Nanobody design against ACB domain-containing protein

Target sequence: MRFERATKRAFELPTRPSNEKLLEMYALYKQANDGDCEGKPRGGLRERAKWKAWKSVAGTTKAEAMERYCEIVDTLMG

Starting nanobody, numbered sequentially along the chain: QVQLQESGGGLVQAGGSLRLSCAASGSAVLLLFMGWYRQAPGKQREFVAISLDGETEYAGSVKGRFTISRDNAKNTVYLQMNSLEPEDTAVYYCNVDIFSSDYWGQGTQVTVSA

Structure prediction before any mutation:
């Protein structure tokens, strides 16, 4: 399953995912594109929430992050 | 992918209140962070408020006077502005963040007269 297609399909999900699931999708998207989260959290609420989510998947390979993202989108599409 | 439309701005006397709304349309299912920024003439755009899953953050200058809220069923964020002061005069912008992409509205003018 191609990761790029899944990122486009996510905009067409039939219902809004939970906030937890949205942060998980964000984290896997970042891991897939940029690898492990580095450094310390900076900024306000938005930046810290994003950092925490991304850090939680550190160590996941880019390929595995892509696969997990695609699986989440497939499941949410039903 | 996402279009934002602000409303609710206008002219109000100091001490008054306004409620701004921002409706997101298009592919809005992925909206996680929704917030407000403002820009006064001759100044840089500044942060006002942001909402995430019931958690909120405010700029110090508006804390206690402004309240952000959202209705996820309508993909809409609100800014209740109380005890308005002339220094609050600005164009107010809605902002949403989807992954690494920011989306901005066209802005709504708020003018507070002395």
């Amino acid at each position: 399953m191609r990761f790029e297609r899944a990122t486009k399909r996510a905009f067409e999900l039939p219902t809004r995912p939970s906030n937890e699931k949205l942060l998980e999708m964000y984290a896997l998207y970042k891991q897939a594109n940029d690898g492990d989260c580095e450094g310390k959290p900076r900024g306000g609420l938005r930046e810290r929430a994003k950092w925490k989510a991304w850090k939680s998947v550190a160590g996941t390979t880019k390929a595995e992050a892509m696969e997990r993202y695609c699986e989440i989108v497939d499941t949410l599409m039903g | 992918q996402v279009q934002l439309q602000e409303s609710g701005g206008g002219l109000v006397q100091a001490g008054g209140s306004l409620r701004l709304s921002c409706a997101a349309s298009g592919s809005a299912v992925l909206l996680l962070f929704m917030g407000w920024y403002r820009q006064a003439p001759g100044k840089q755009r500044e942060f006002v408020a942001i909402s995430l899953d019931g958690e909120t953050e405010y700029a110090g200058s508006v804390k206690g006077r402004f309240t952000i809220s959202r209705d996820n069923a309508k993909n809409t964020v609100y800014l209740q502005m109380n005890s308005l002061e002339p220094e609050d005069t600005a164009v107010y912008y809605c902002n949403v963040d989807i992954f690494s992409s920011d989306y901005w509205g066209q802005g709504t003018q708020v003018t507070v007269s002395a």

All structures and binding effects described here come from computation rather than measurement.

Round 1 swaps binder Leu32 to Gln and Phe33 to Gln in CDR1, and Phe99 to Ser in CDR3. On the target, Leu32 touches Asn19, Leu22 and Leu23, while Phe33 meets Arg46, Ala49 and Lys50. Phe99 sits against target Met25, Tyr26, Tyr29 and Tyr69, with a backbone hydrogen bond to Lys50. The variant is predicted to bind far worse, and the starting design remains the template, the best design so far. No reliable pose emerges. Losing three hydrophobic side chains probably removes too much packing, though their shares cannot be separated.

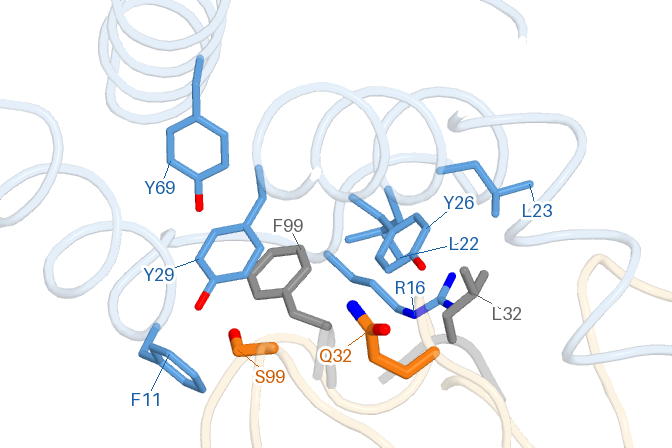
Phe99 to Ser and Leu32 to Gln, overlaid on the earlier pose near target Leu22, Leu23, Tyr26 and Tyr29, with old side chains gray, new ones orange and target residues blue. Each close-up shows one of several predicted models, with close polar atoms joined by dashes; the text goes by what most predictions agree on, which may be fewer bonds.

Round 2 changes Leu30 to Asn in CDR1, where leucine rests on target Ala10, Phe11 and Leu22. It ranks lower and is dropped. Asn30 hydrogen bonds to the backbone of target Ala10 and touches Leu13 and Leu22, but leaves Phe11. The new bond probably cannot repay the cost of placing an amide in a nonpolar patch.

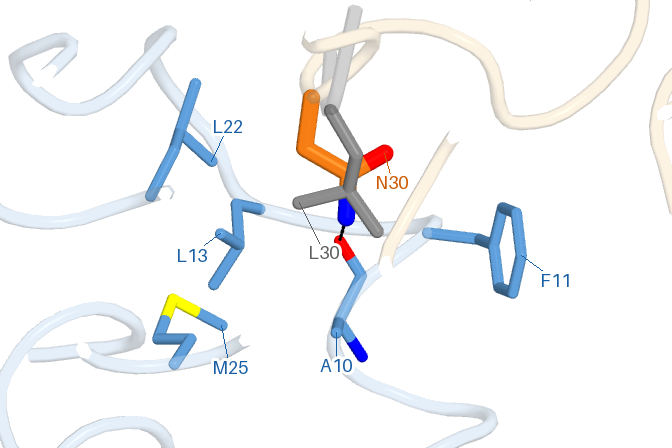
Leu30 to Asn beside target Ala10, Phe11, Leu13 and Leu22.

Round 3 tries Leu32 to Ile, against target Asn19, Leu22 and Leu23. The ranking is essentially unchanged, so the template stays. Isoleucine gives up Asn19 but keeps both target leucines, suggesting that they are the more important partners.

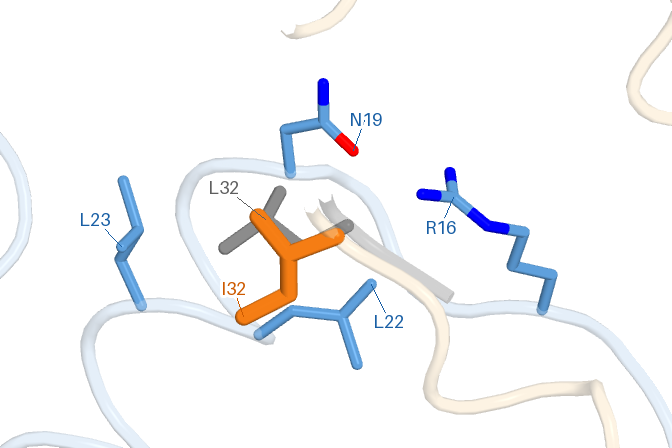
Leu32 to Ile with target Asn19, Leu22 and Leu23.

In round 4, the swap is Asp53 to Trp in CDR2. The aspartate touches target Asn19 and hydrogen bonds to it. The predicted effect is neutral, and Asp53 is kept. Tryptophan makes the same kinds of contact and finds no further partner, so its large ring appears to be tolerated without being useful.

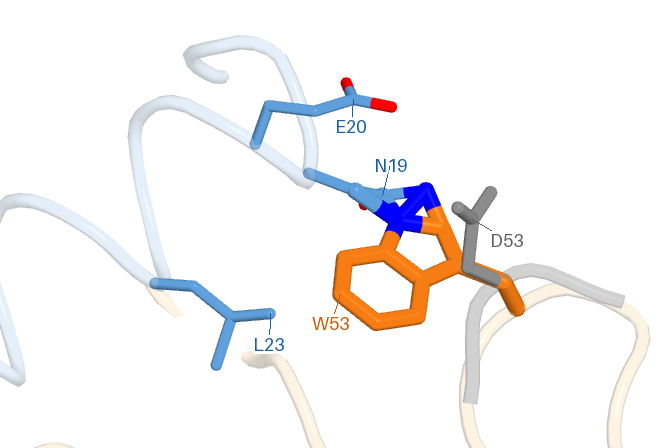
Asp53 to Trp near target Asn19, Glu20 and Leu23.

Round 5 takes Ser27 to Pro in CDR1, where serine lies against target Phe11. The variant performs about equally in silico and is not adopted. Proline still meets Phe11, while binder Gln1 loses it and small contacts shift elsewhere. Stiffening the loop here seems to offer little.

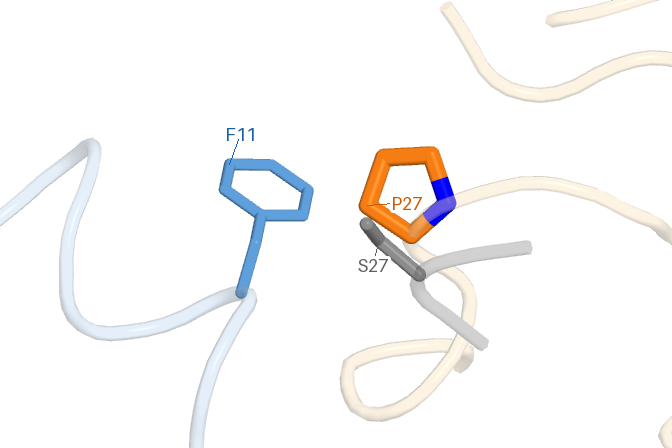
Ser27 to Pro next to target Phe11.

Round 6 swaps Leu32 to Arg, at the contact with target Asn19, Leu22 and Leu23. Predicted binding is far worse, and the template stands. The model cannot place the complex with confidence. A long, charged side chain is probably a poor match for two leucines, and nearby target Arg16 may add repulsion.

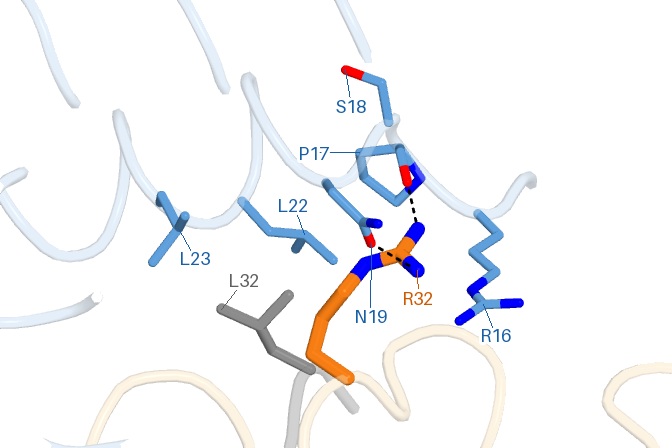
Leu32 to Arg among target Arg16, Asn19, Leu22 and Leu23.

Round 7 changes Thr56 to Ser, at a CDR2 position that only grazes target Leu45. It ranks about level with the template, which is retained. Serine is just as distant, so the missing methyl group probably contributed little.

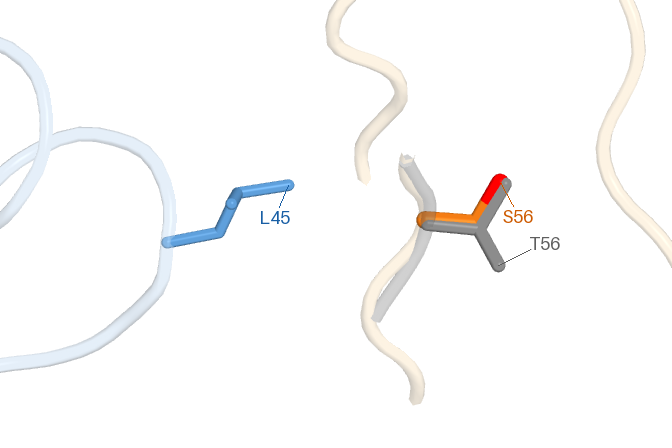
Thr56 to Ser near target Leu45.

Round 8 combines Phe33 to Pro, Ile50 to Leu and Phe99 to Ser. Phe33 covers target Arg46, Ala49 and Lys50, Ile50 in CDR2 touches target Leu45 and Arg46, and Phe99 meets target Met25 and three tyrosines. The predicted effect is strongly negative, and all three swaps are discarded. There is no dependable pose to inspect. As in round 1, both aromatic rings are gone, a plausible cause, although proline could also distort CDR1.

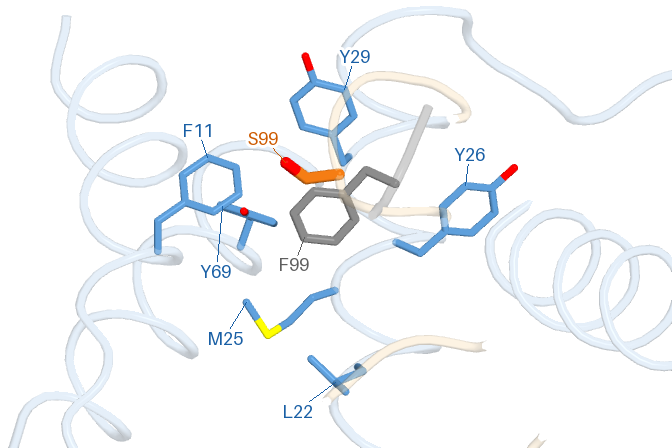
Phe99 to Ser with target Met25, Tyr26, Tyr29 and Tyr69.

Round 9 tests Phe99 to Lys alone, replacing the ring that lies against target Met25, Tyr26, Tyr29 and Tyr69. It underperforms in silico and is set aside. Lysine touches target Phe11 and Tyr29 and hydrogen bonds to the Thr7 backbone, but the backbone bond to target Lys50 disappears. That loss, along with a charge in a largely nonpolar site, may explain the decline.

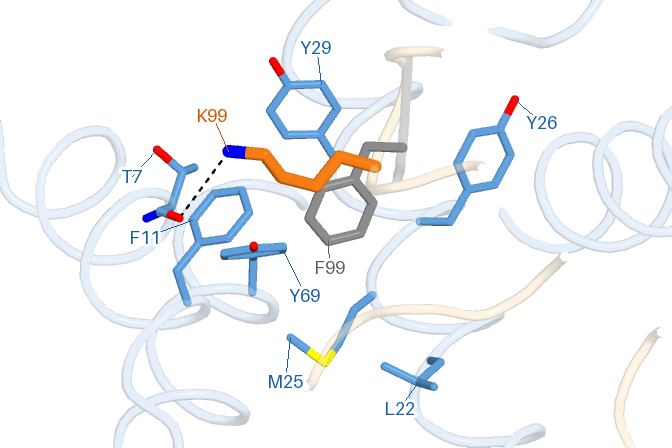
Phe99 to Lys among target Thr7, Phe11, Tyr26 and Tyr29.

Round 10 puts Phe99 to Tyr into the same methionine and tyrosine cluster. Predicted binding is about the same, leaving the template unchanged. Tyr99 preserves the backbone bond to target Lys50 and packing with all three tyrosines. It gains a hydrogen bond to target Tyr69 and loses Met25, apparently an even trade.

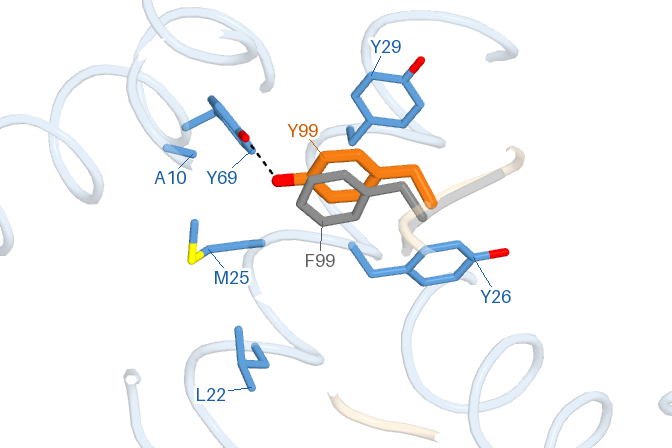
Phe99 to Tyr with target Met25, Tyr26, Tyr29 and Tyr69.

Round 11 makes three swaps: Thr56 to Leu, Phe99 to Leu and Ser100 to Asp. Thr56 skims target Leu45, Phe99 occupies the tyrosine cluster, and Ser100 in CDR3 scarcely reaches target Tyr29 and Lys30. The variant is predicted to bind better and becomes the template. Leu56 remains peripheral, while Leu99 keeps target Met25, Tyr29 and the backbone bond to Lys50. Asp100 meets target Tyr29 and forms a salt bridge with Lys30, despite the like charge of target Asp34 nearby. The salt bridge may help, but no variant isolates it.

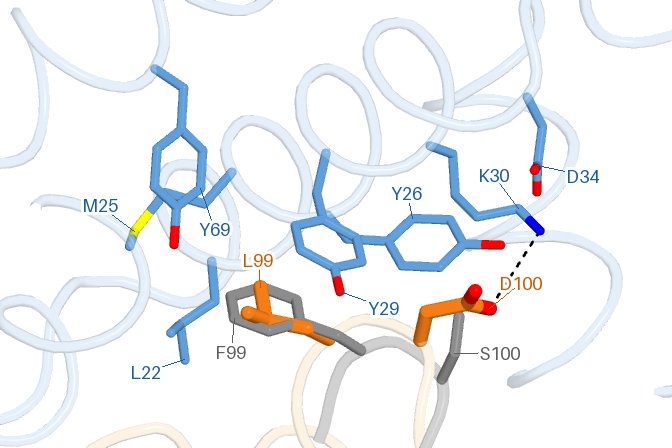
Phe99 to Leu and Ser100 to Asp near target Met25, Tyr29, Lys30 and Asp34.

Round 12 brings together Leu30 to Thr, Glu57 to Asp and Leu99 to Met. Leu30 now touches target Ala10, Phe11, Pro17 and Leu22, and Leu99 touches target Met25 and Tyr29. Glu57 in CDR2 lies on target Gly44 and Leu45, hydrogen bonding to the latter's backbone. The combination ranks lower, so none is kept. Thr30 retains only target Leu22, Asp57 loses the hydrogen bond, and Met99 trades target Tyr29 for Tyr26. The shorter side chains at 30 and 57 may simply fail to reach, though any of the three could be responsible.

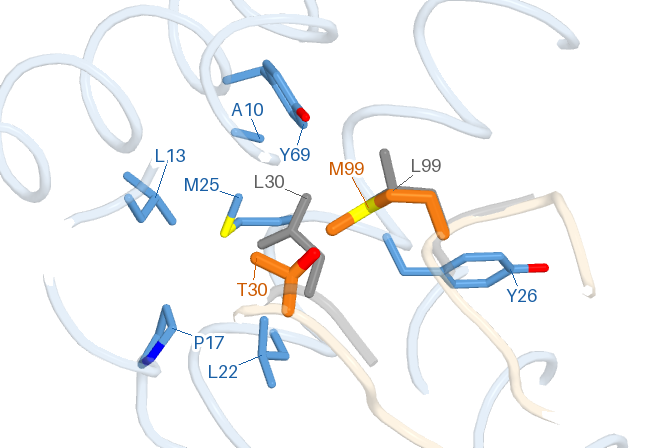
Leu99 to Met and Leu30 to Thr near target Ala10, Leu22, Met25 and Tyr26.

Round 13 changes Leu31 to Ile in CDR1, a residue whose only contact is a backbone hydrogen bond to target Arg16. It outperforms the template in silico and replaces it. The same bond persists and nothing new appears, so the contacts do not explain the gain. Branching close to the backbone might steady the loop.

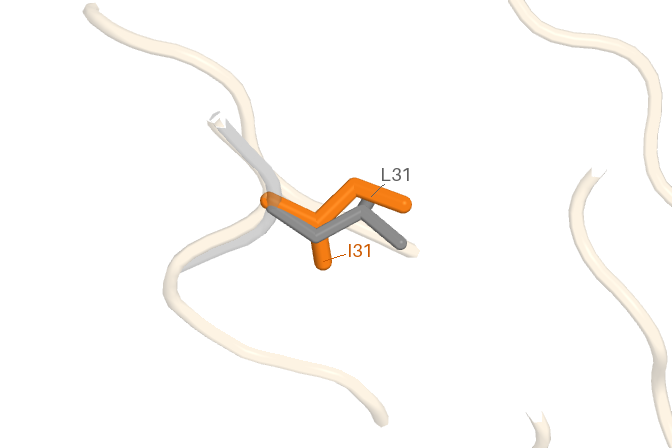
Leu31 to Ile, with no target residue near enough to be drawn.

Round 14 swaps Ser27 to Tyr, Leu32 to Ser and Glu57 to Met. The original residues touch target Phe11, the Leu22 and Leu23 pair, and Gly44 and Leu45, respectively. The variant ranks far lower and is abandoned. Its pose is too uncertain to read. A polar residue at 32 is a likely culprit given round 6, but the other swaps may contribute.

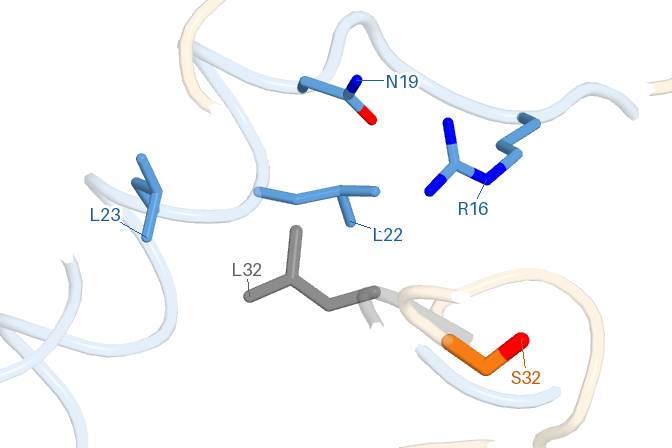
Leu32 to Ser beside target Asn19, Leu22 and Leu23.

Round 15 tries Leu99 to Val. Leucine contacts target Met25 and Tyr29 and bonds through its backbone to Lys50. The predicted effect is negative, and Leu99 stays. Valine keeps that packing and adds target Tyr26, yet the backbone bond is lost, as is the salt bridge from binder Asp100 to target Lys30. Its branching may shift CDR3, which suggests that backbone placement matters more here than added packing.

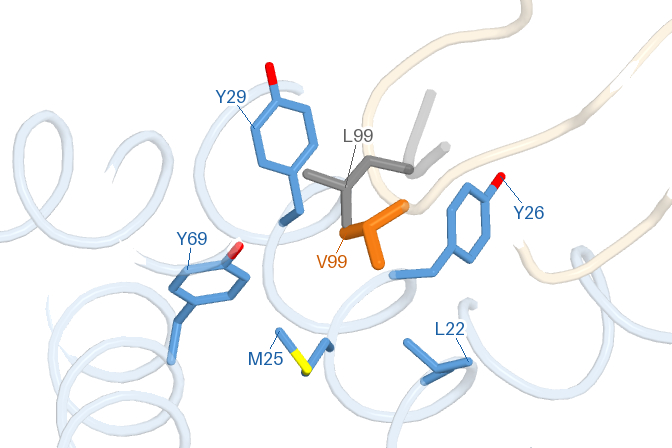
Leu99 to Val with target Met25, Tyr26 and Tyr29.

Round 16 combines Val29 to Ala, Leu99 to Gly and Asp100 to Ile. Val29 in CDR1 rests on target Phe11, Leu13, Thr15 and Arg16. Leu99 touches target Met25 and Tyr29, and Asp100 touches target Tyr29 and pairs with Lys30. The variant ranks higher and is the new template. Ala29 only brushes the target, Gly99 keeps just the backbone bond to target Lys50, and Ile100 lies on target Tyr29. Binder Ser27 gains a hydrogen bond to the target Phe11 backbone, and binder Asp102 regains a salt bridge with target Arg46. Smaller residues may let both loops settle better, though the credit cannot be divided. Neither a side chain at 99 nor the Lys30 salt bridge appears essential.

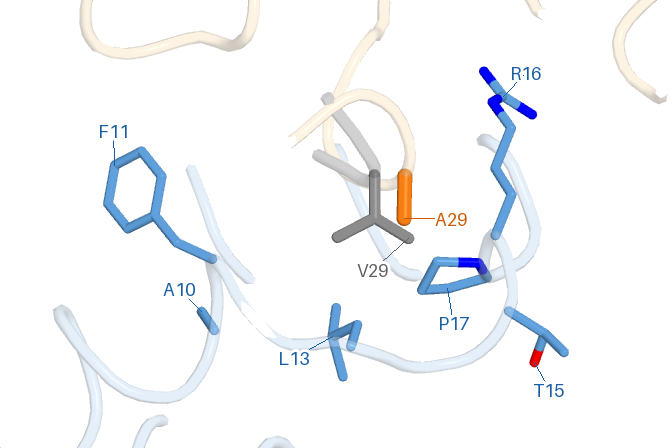
Val29 to Ala near target Phe11, Leu13, Thr15 and Arg16.

Round 17 swaps Ala29 to Trp, Asp53 to Leu and Gly99 to Ser. Ala29 lightly contacts the target loop around Thr15, Asp53 touches target Asn19, and Gly99 bonds to target Lys50. The design is predicted to bind much worse and is not carried forward. Trp29 meets target Thr15 and Arg16 and bonds to the Leu13 backbone, and Leu53 adds target Leu23. However, Ser99 touches target Tyr26 without the Lys50 bond, and binder Tyr37 loses its hydrogen bond to target Arg46. The added bulk may displace the binder from those partners, though no single swap can be blamed.

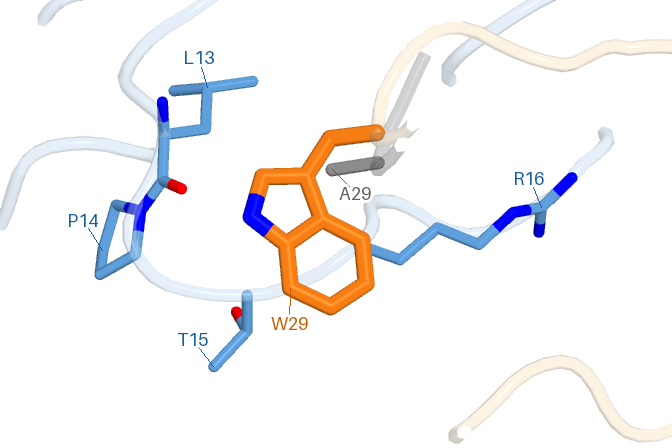
Ala29 to Trp along target Leu13, Pro14, Thr15 and Arg16.

Round 18 changes Leu32 to Ala, where leucine spans target Leu22 and Leu23. The variant underperforms in silico, so Leu32 is retained. Alanine reaches only Leu22. Binder Phe33 picks up target Leu23, but apparently cannot make up for the lost hydrophobic bulk.

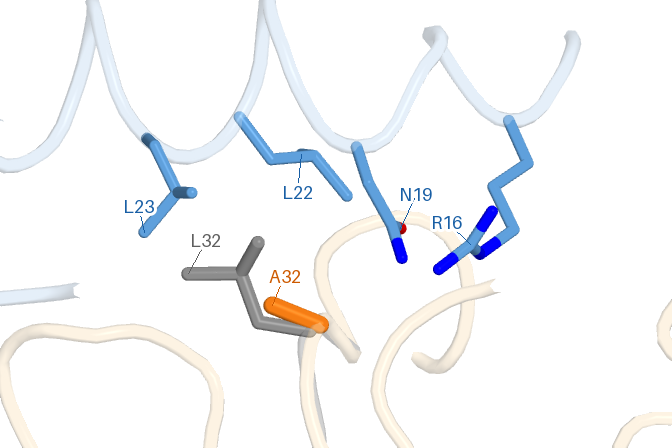
Leu32 to Ala near target Leu22 and Leu23.

The best design is the round 16 template, which ranks far higher than the start and has a confidently predicted interface. It carries Val29 to Ala, Leu31 to Ile, Thr56 to Leu, Phe99 to Gly and Ser100 to Ile.

Final sequence: QVQLQESGGGLVQAGGSLRLSCAASGSAALILFMGWYRQAPGKQREFVAISLDGELEYAGSVKGRFTISRDNAKNTVYLQMNSLEPEDTAVYYCNVDIGISDYWGQGTQVTVSA

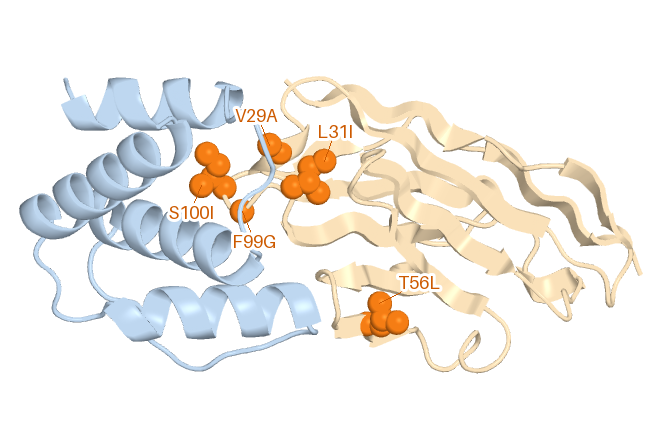
The final complex, with the target pale blue, the binder pale orange and side chains that differ from the start as orange spheres.

For this target, the predictions favor hydrophobic CDR1 side chains: leucine at binder position 30 against target Ala10 and Phe11, and leucine or isoleucine at 32 against target Leu22 and Leu23. They also favor isoleucine at 31 and are compatible with a small residue at 29. Binder Phe33 and Ile50 cover the target helix around Arg46, and Glu57 reaches the target Leu45 backbone, although these were only changed in combinations. Binder Asp97 and Asp102 supply negative charge to target Arg46, with Asp97 also pairing with Lys50, but neither was varied.

At binder position 99, the predictions favor keeping the backbone bond to target Lys50 over any particular side chain size, and the best design pairs glycine there with Ile100 on target Tyr29. Positions 27, 53 and 56 tolerate the single swaps tried. The predictions argue against charged, polar or very small residues at 32, polar residues at 30, lysine or valine at 99, and new contacts gained at the expense of the bonds to target Arg46 and Lys50.